# Mutations in a minibinder for a CheW-like domain-containing protein

The target is a CheW-like domain-containing protein from Pseudomonadota.

Target sequence: MNEQRTNLTSRQRLHEYQAMLARRLQEARAKSATEGFLGVQIGEHHWLLSLTETGEVLDYQPPARVPLTQPWYLGLVNARGNLLGVIDFGLFCGEAPTGSGSGAKIVVLSKDPQRACAIVVPRVAGLRSLSDLQPAEATAEVGRPWLGRAWSDAQGTQWRELDVRQLLADPAFLQVGRSRT

Starting binder sequence: MKLDLENATLDILFPRNENGFVIALRFPDGTIIPVVLEEEGDYWRVTLDVNDREVEFLVPDEQVDDFVQNAADYYIEVFPNGKGLLKSKSEQ

Backbone model:
Amino acid sequence: MNEQRTNLTSRQRLHEYQAMLARRLQEARAKSATEGFLGVQIGEHHWLLSLTETGEVLDYQPPARVPLTQPWYLGLVNARGNLLGVIDFGLFCGEAPTGSGSGAKIVVLSKDPQRACAIVVPRVAGLRSLSDLQPAEATAEVGRPWLGRAWSDAQGTQWRELDVRQLLADPAFLQVGRSRT
Amino acid sequence: MKLDLENATLDILFPRNENGFVIALRFPDGTIIPVVLEEEGDYWRVTLDVNDREVEFLVPDEQVDDFVQNAADYYIEVFPNGKGLLKSKSEQ
């Protein structure tokens, strides 16, 4: 267990937030504010995955099913000797099961091997640069802390960042098991 | 059927809850068999999916401790009724 739960008390979070904001402002000015994303479409929604946090994109392979897990937890794949938990993120969000037809991919959510999970995407929409995106209104939703910044592109497509760190810390996402009933 | 674990590697993947784990048995041909272990008193409940059929059975606590450390010395026998056995090769 990392220190995430104890270090995320309201008092600690406010202090860390203030320090983080100051550092991010300094870093953004130093980096010229260019940030790359992997664009994916899952169901009717378009998501942006940060390239600095996102791991490999792999060809789909059928996962080995794990008993007593939620329907959106598809199972395990062996990726170059590493086991990855594979998630149907659309189904996790309450949409229809994501298809695994021709061209489907498995996108590893984190480069951290201790957070070895991935999502199935029917189609990767390609790379997106922050410089090609305009800020859009972001609507927070209760129970979805992983909804990040909202953007639009020149074609009018609405994109939403998937905050992987928040997703991997979300209790609903961590509750992979289901009862034997 | 009989699942020989001689060449399998056992990985502990994540806790299921306070009383259990998900592990994976990995074979040289790339096959993965996930196994759910849940502690129930002096026993552990073992659950796995073989040929799209759920198999579950109880194993004594001390045998699970040895199995996790010495998986290659074991086999899992799966019966048509959805039950199984975890057997040490040295004990038959």

All structures and binding outcomes described here come from a computer model, and none has been measured.

## 1. Mutant L48P

Problem: What happens when L48P puts a proline in the binder's fifth strand?

Solution: Computed binding falls sharply, so the starting sequence stays as the working design. L48 only grazes target P67, yet with P48 the binder cannot be placed reliably. Proline lacks a backbone NH and fits strands poorly, so the damage may be to the binder's own fold.

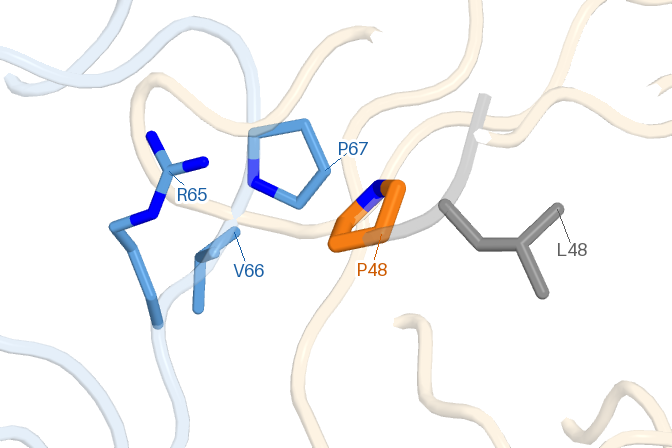
L48P overlaid on the earlier pose near target R65, V66 and P67, with the old side chain gray, the new one orange and target residues blue. In every panel, a dashed line is a polar contact in that particular model; the text follows the consensus of the predictions, so the two can differ.

## 2. Mutant V22L

Problem: How does V22L, a larger hydrophobic residue in the third strand, fare?

Solution: Predicted binding is about the same, and V22 stays. Valine rests against target V66, while leucine reaches both V66 and L76. There appears to be room for the extra carbon but little reward for it.

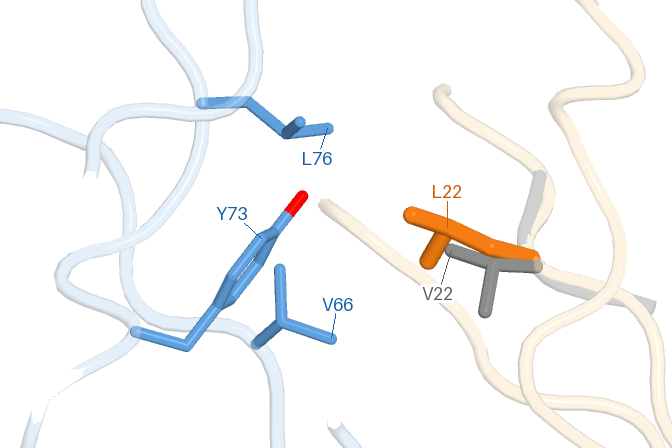
V22L beside target V66, Y73 and L76, with the old binder overlaid on the new pose.

## 3. Mutant L48E

Problem: What does a negative charge in the fifth strand, from L48E, do?

Solution: It is strongly disfavored by the calculation and is dropped. Leucine's faint contact with target P67 hardly explains why the mutant has no dependable pose. Since proline and glutamate both do so badly, L48 may support the binder's structure through hydrophobic packing.

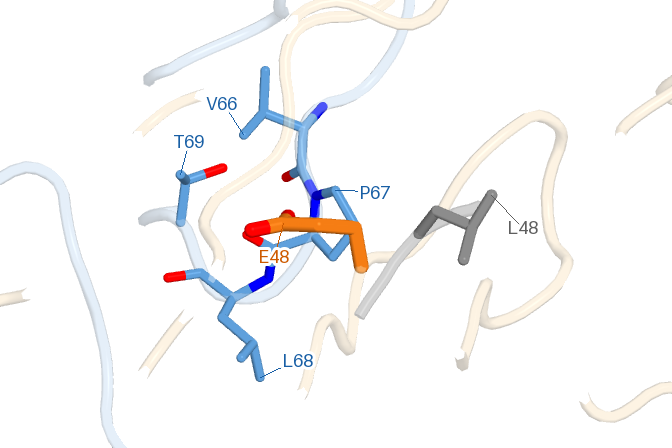
L48E overlaid on the earlier pose near target V66, P67, L68 and T69.

## 4. Mutant I32T

Problem: What follows when I32T makes a fourth-strand residue smaller and more polar?

Solution: A large predicted loss follows, and I32 is retained. Isoleucine lies against target A64, L76, V77, N78 and L83, whereas the mutant finds no convincing placement. Threonine keeps the branching that suits a strand, but probably offers too little nonpolar surface for this mostly hydrophobic patch.

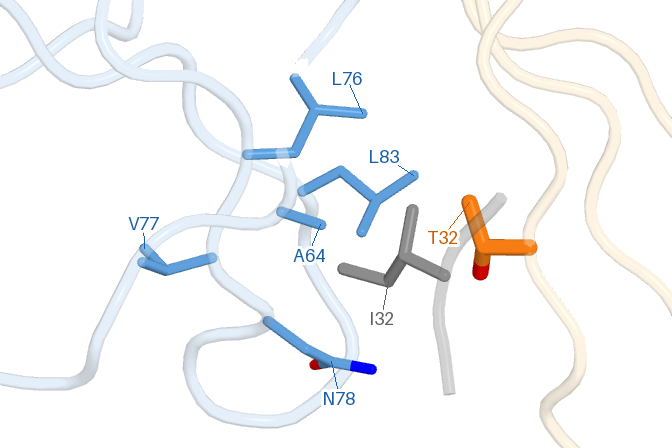
I32T with target A64, L76, V77, N78 and L83.

## 5. Mutant R16F

Problem: How does R16F, trading a charge for an aromatic ring in the second strand, turn out?

Solution: The modelled interface improves, and R16F enters the working design. Arginine forms hydrogen bonds to the backbone of target L68 and R178; phenylalanine instead nestles against L68, T69 and G177. Elsewhere, binder F14 gains contact with target V176, and binder R26 gains a hydrogen bond to the backbone of target G81. Nonpolar packing seems to serve these target loops better than a flexible, charged side chain does.

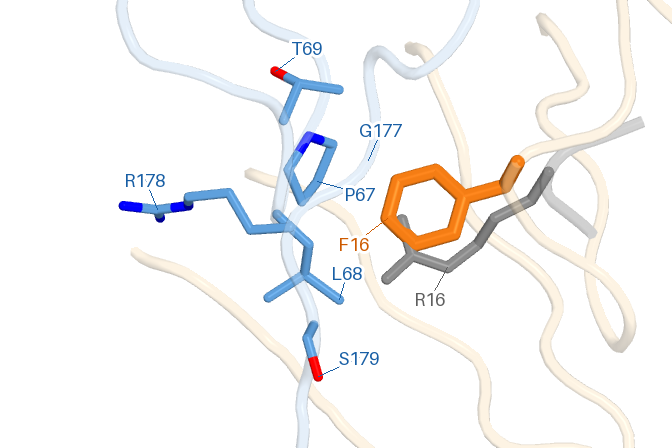
R16F with target L68, T69, G177 and R178.

## 6. Mutant D52E

Problem: What comes of D52E, which lengthens an acidic side chain in a binder loop?

Solution: Computed binding holds level, and D52 remains. Aspartate just brushes target R65, and glutamate has no lasting contact with the target. The position appears too peripheral for this conservative swap to matter.

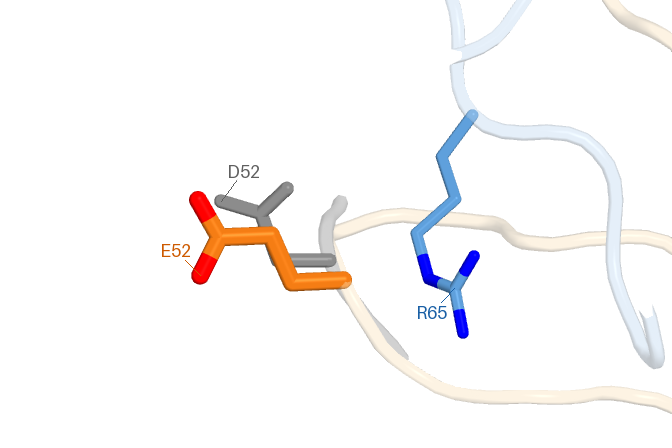
D52E near target R65.

## 7. Mutant P34Q

Problem: What is the effect of P34Q, which removes a proline from the fourth strand?

Solution: The mutant is expected to be a much weaker binder and is set aside. P34 fits against target A64, V66 and L76, while Q34 leaves the binding arrangement uncertain. The compact, nonpolar ring probably suits this surface better than a long amide, and it may also shape the strand.

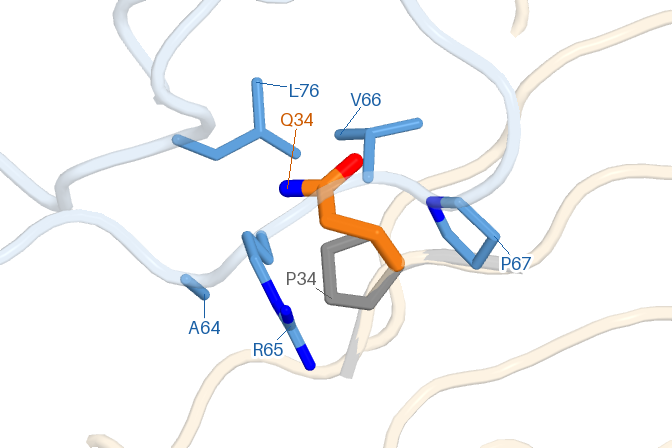
P34Q overlaid on the earlier pose near target A64, V66 and L76.

## 8. Mutant F14Q

Problem: What happens when F14Q replaces a second-strand ring with an amide?

Solution: The result is a predicted gain, and the working design now carries F14Q with R16F. Phenylalanine touches target Y73 and V176; glutamine still leans on Y73 and also hydrogen-bonds to it. The binder shifts, and its F16 gains a backbone hydrogen bond with the backbone of target V176. Tyrosine offers polar as well as nonpolar contacts, and both the new bond to it and the repositioning may contribute.

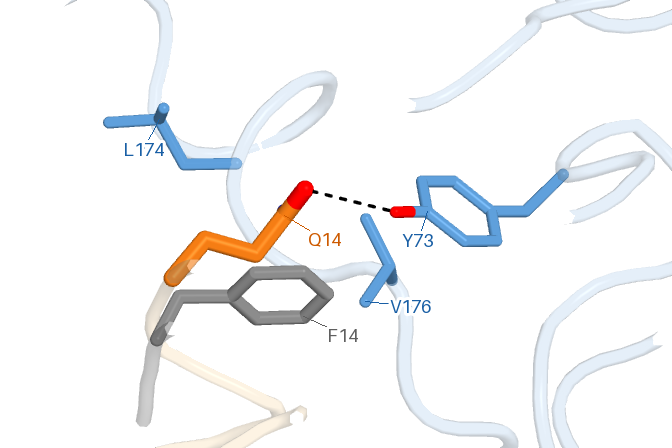
F14Q with target Y73, L174 and V176.

## 9. Mutant Q14M

Problem: How does Q14M, similar in length but nonpolar, compare?

Solution: Computed binding goes down, so Q14 stays. Methionine contacts target Y73 and V176 but gives up the hydrogen bond to Y73. The pose moves, and the backbone bond between binder F16 and target V176 disappears. As with phenylalanine here, packing alone seems less useful than glutamine's mix of interactions.

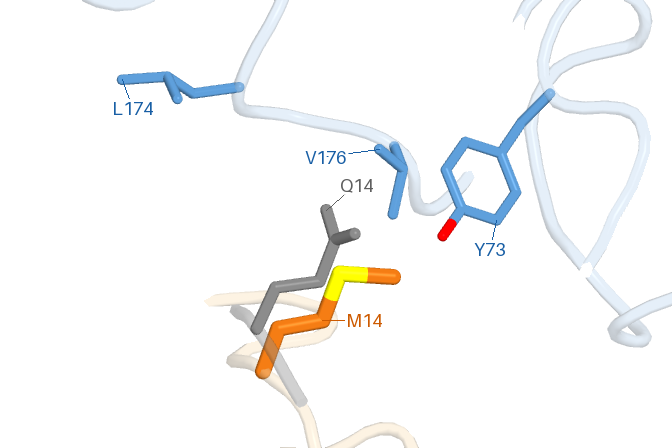
Q14M with target Y73, L174 and V176.

## 10. Mutant Q14N

Problem: What if Q14N keeps the amide but shortens it by one carbon?

Solution: The modelled interface deteriorates greatly, and the mutation is dropped. Asparagine still hydrogen-bonds to target Y73 but no longer packs against it, and the binder changes position. The bond alone appears insufficient; glutamine's reach may let it bond and pack at once.

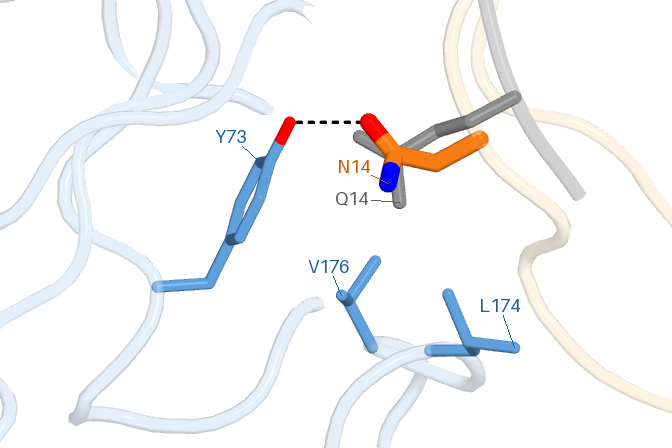
Q14N with target Y73, L174 and V176.

## 11. Mutant L13M

Problem: What does L13M, a more flexible hydrophobic residue in the second strand, change?

Solution: The calculation shows no real preference, and L13 is kept. Leucine meets target L76 and L83, and methionine adds L84. Binder Q14 picks up target V176, while binder P34 loses target R65. Either side chain seems able to cover this hydrophobic stretch.

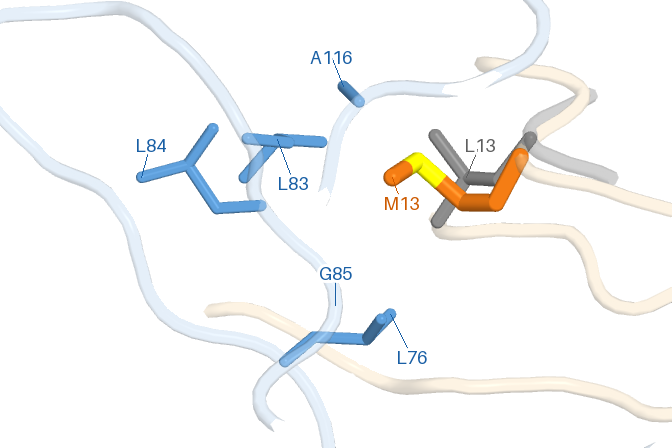
L13M with target L76, L83 and L84.

## 12. Mutant F16N

Problem: How does the design respond to F16N, a small amide in place of the second-strand ring?

Solution: There is a steep predicted loss, and F16 stays. Phenylalanine presses on target L68, T69 and G177, and its backbone hydrogen-bonds to the backbone of V176 and G177. Asparagine only skims these residues. Packing also disappears between binder Q14 and target Y73, and between binder P34 and target R65, suggesting that a bulky hydrophobic residue here steadies the wider interface.

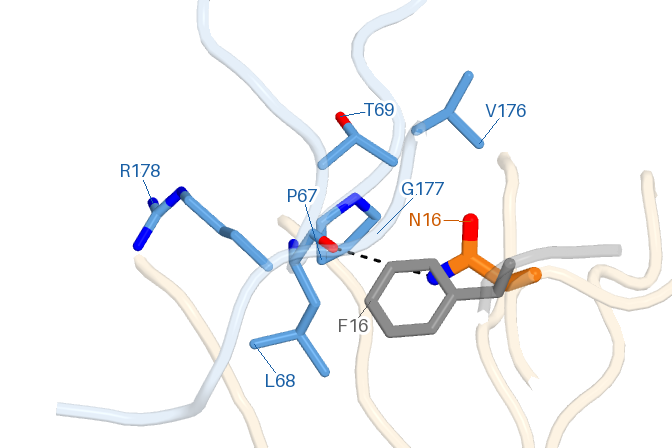
F16N with target L68, T69, V176 and G177.

## 13. Mutant P15F

Problem: What results from P15F, which swaps a second-strand proline for an aromatic residue?

Solution: It is disfavored by the calculation, and P15 is retained. Proline lightly touches target L174 and V176, whereas phenylalanine makes no persistent contact. The mutant falls behind despite gaining a salt bridge between binder D49 and target R65. The contacts explain little, though proline may help orient its neighbors Q14 and F16.

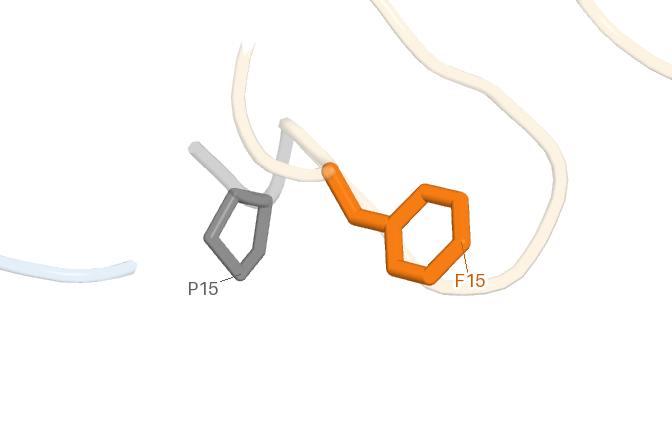
P15F, with no target residue near enough to be drawn.

## 14. Mutant Q14W

Problem: How does Q14W, bringing a large indole to the second strand, fare?

Solution: The mutant is expected to be a weaker binder, so Q14 remains. Tryptophan spreads over target Y73, R115, A116, C117, F173 and V176 and hydrogen-bonds to the backbone of L174. However, the bond to Y73 is lost and the binder sits differently. The wider contact apparently does not make up for glutamine's particular fit.

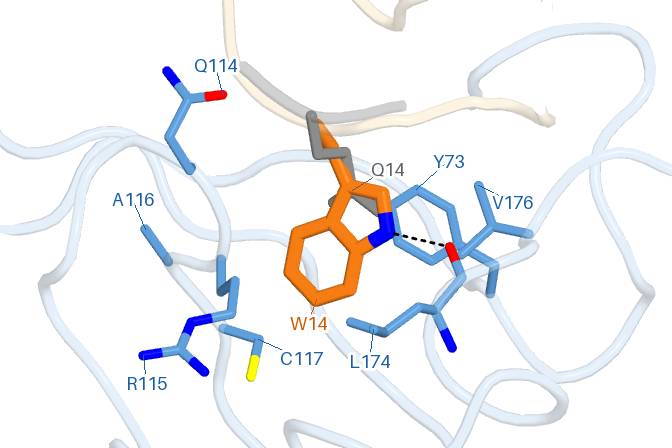
Q14W with target Y73, R115, A116, C117, L174 and V176.

## 15. Mutant F16Y

Problem: What does adding a hydroxyl to the ring, through F16Y, do?

Solution: Computed binding declines, and F16 is kept. Tyrosine preserves the packing with target L68, T69 and G177 and the backbone bonds with V176 and G177, and adds a hydrogen bond to the L68 backbone. These contacts do not account for the decline. Perhaps taking the hydroxyl out of water costs more than its bond returns.

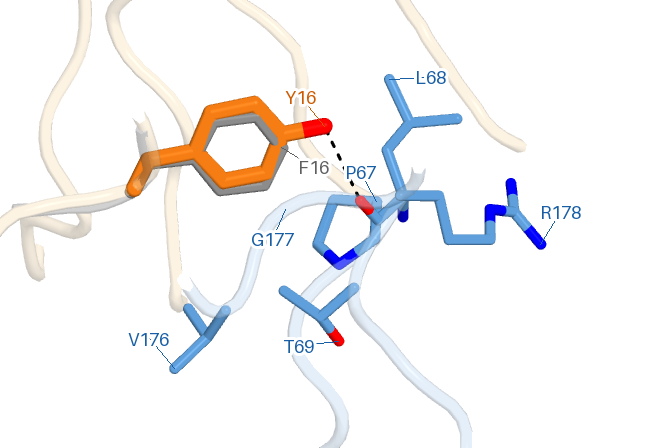
F16Y near target L68, T69, V176 and G177, with the old binder overlaid on the new pose.

## 16. Mutant D49F

Problem: What happens when D49F turns a fifth-strand acid into an aromatic residue?

Solution: Predicted binding is essentially unchanged, and D49 stays. In the working design, aspartate makes only glancing contact with target R65 and P67, while phenylalanine settles against both. The extra packing may be offset by losing a negative charge near the arginine.

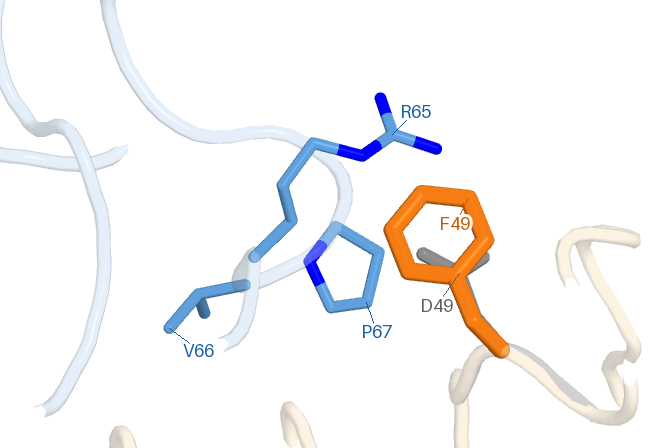
D49F with target R65, V66 and P67.

## 17. Mutant F16L

Problem: How does F16L, hydrophobic but without a ring, compare?

Solution: The calculation rates it about equal, and F16 remains. Leucine packs against target V176 and G177 and keeps the backbone bond with G177, but lacks phenylalanine's packing with L68 and T69 and its bond with V176. The binder shifts, bringing its V36 against target L68. Nonpolar bulk seems to matter more here than aromaticity.

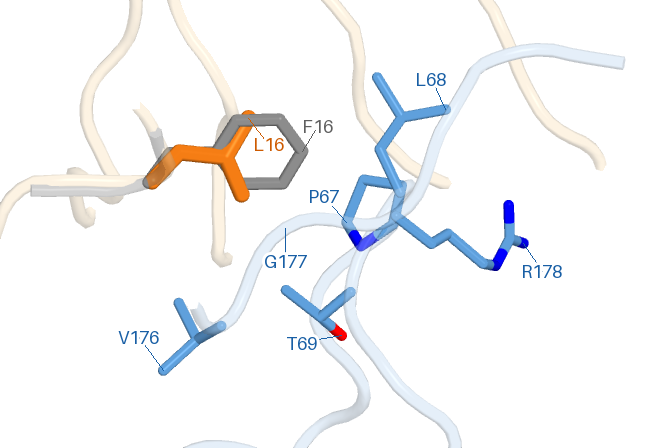
F16L with target L68, T69, V176 and G177.

## The final design

The best design of the series carries R16F and F14Q. It is predicted to bind far better than the start, with a confidently modelled interface.

Final binder sequence: MKLDLENATLDILQPFNENGFVIALRFPDGTIIPVVLEEEGDYWRVTLDVNDREVEFLVPDEQVDDFVQNAADYYIEVFPNGKGLLKSKSEQ

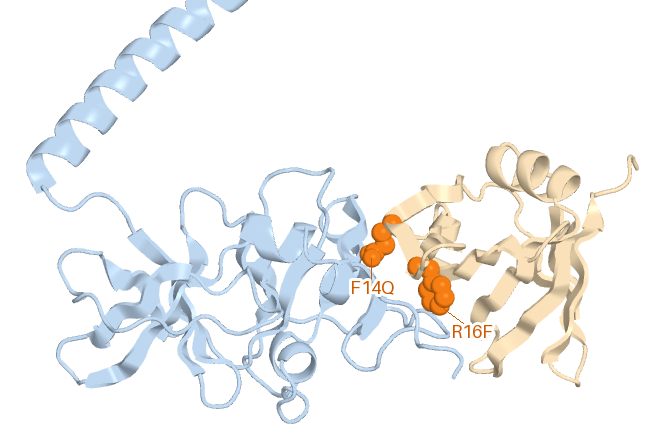
The whole final complex, with the target pale blue, the binder pale orange and the side chains that differ from the start as orange spheres.

## What this target wants from a binder

The predictions favor binder strands that present a largely hydrophobic face. In the final design, binder I32 covers target N78 and L83, and binder P34 covers target A64, R65, V66 and L76. Binder L13 and V22 extend this face and tolerate methionine and leucine, respectively. Around it, binder D11 and R26 meet target L83, binder V36 and T47 meet target P67, and binder E38 forms a salt bridge with target R180, though these positions are untested.

At binder position 16, the calculation prefers a sizable nonpolar residue, phenylalanine or leucine, beside target G177. At position 14 it prefers glutamine, the only residue tried that both packs against and hydrogen-bonds to target Y73.

The predictions argue against the polar replacements tried at binder positions 16, 32 and 34, and against a shorter amide or a hydrophobic residue at 14. They also favor keeping binder P15 and L48, which hardly meet the target but may hold the binder in shape. Added contacts alone, as with W14, Y16 and F49, bring no predicted gain.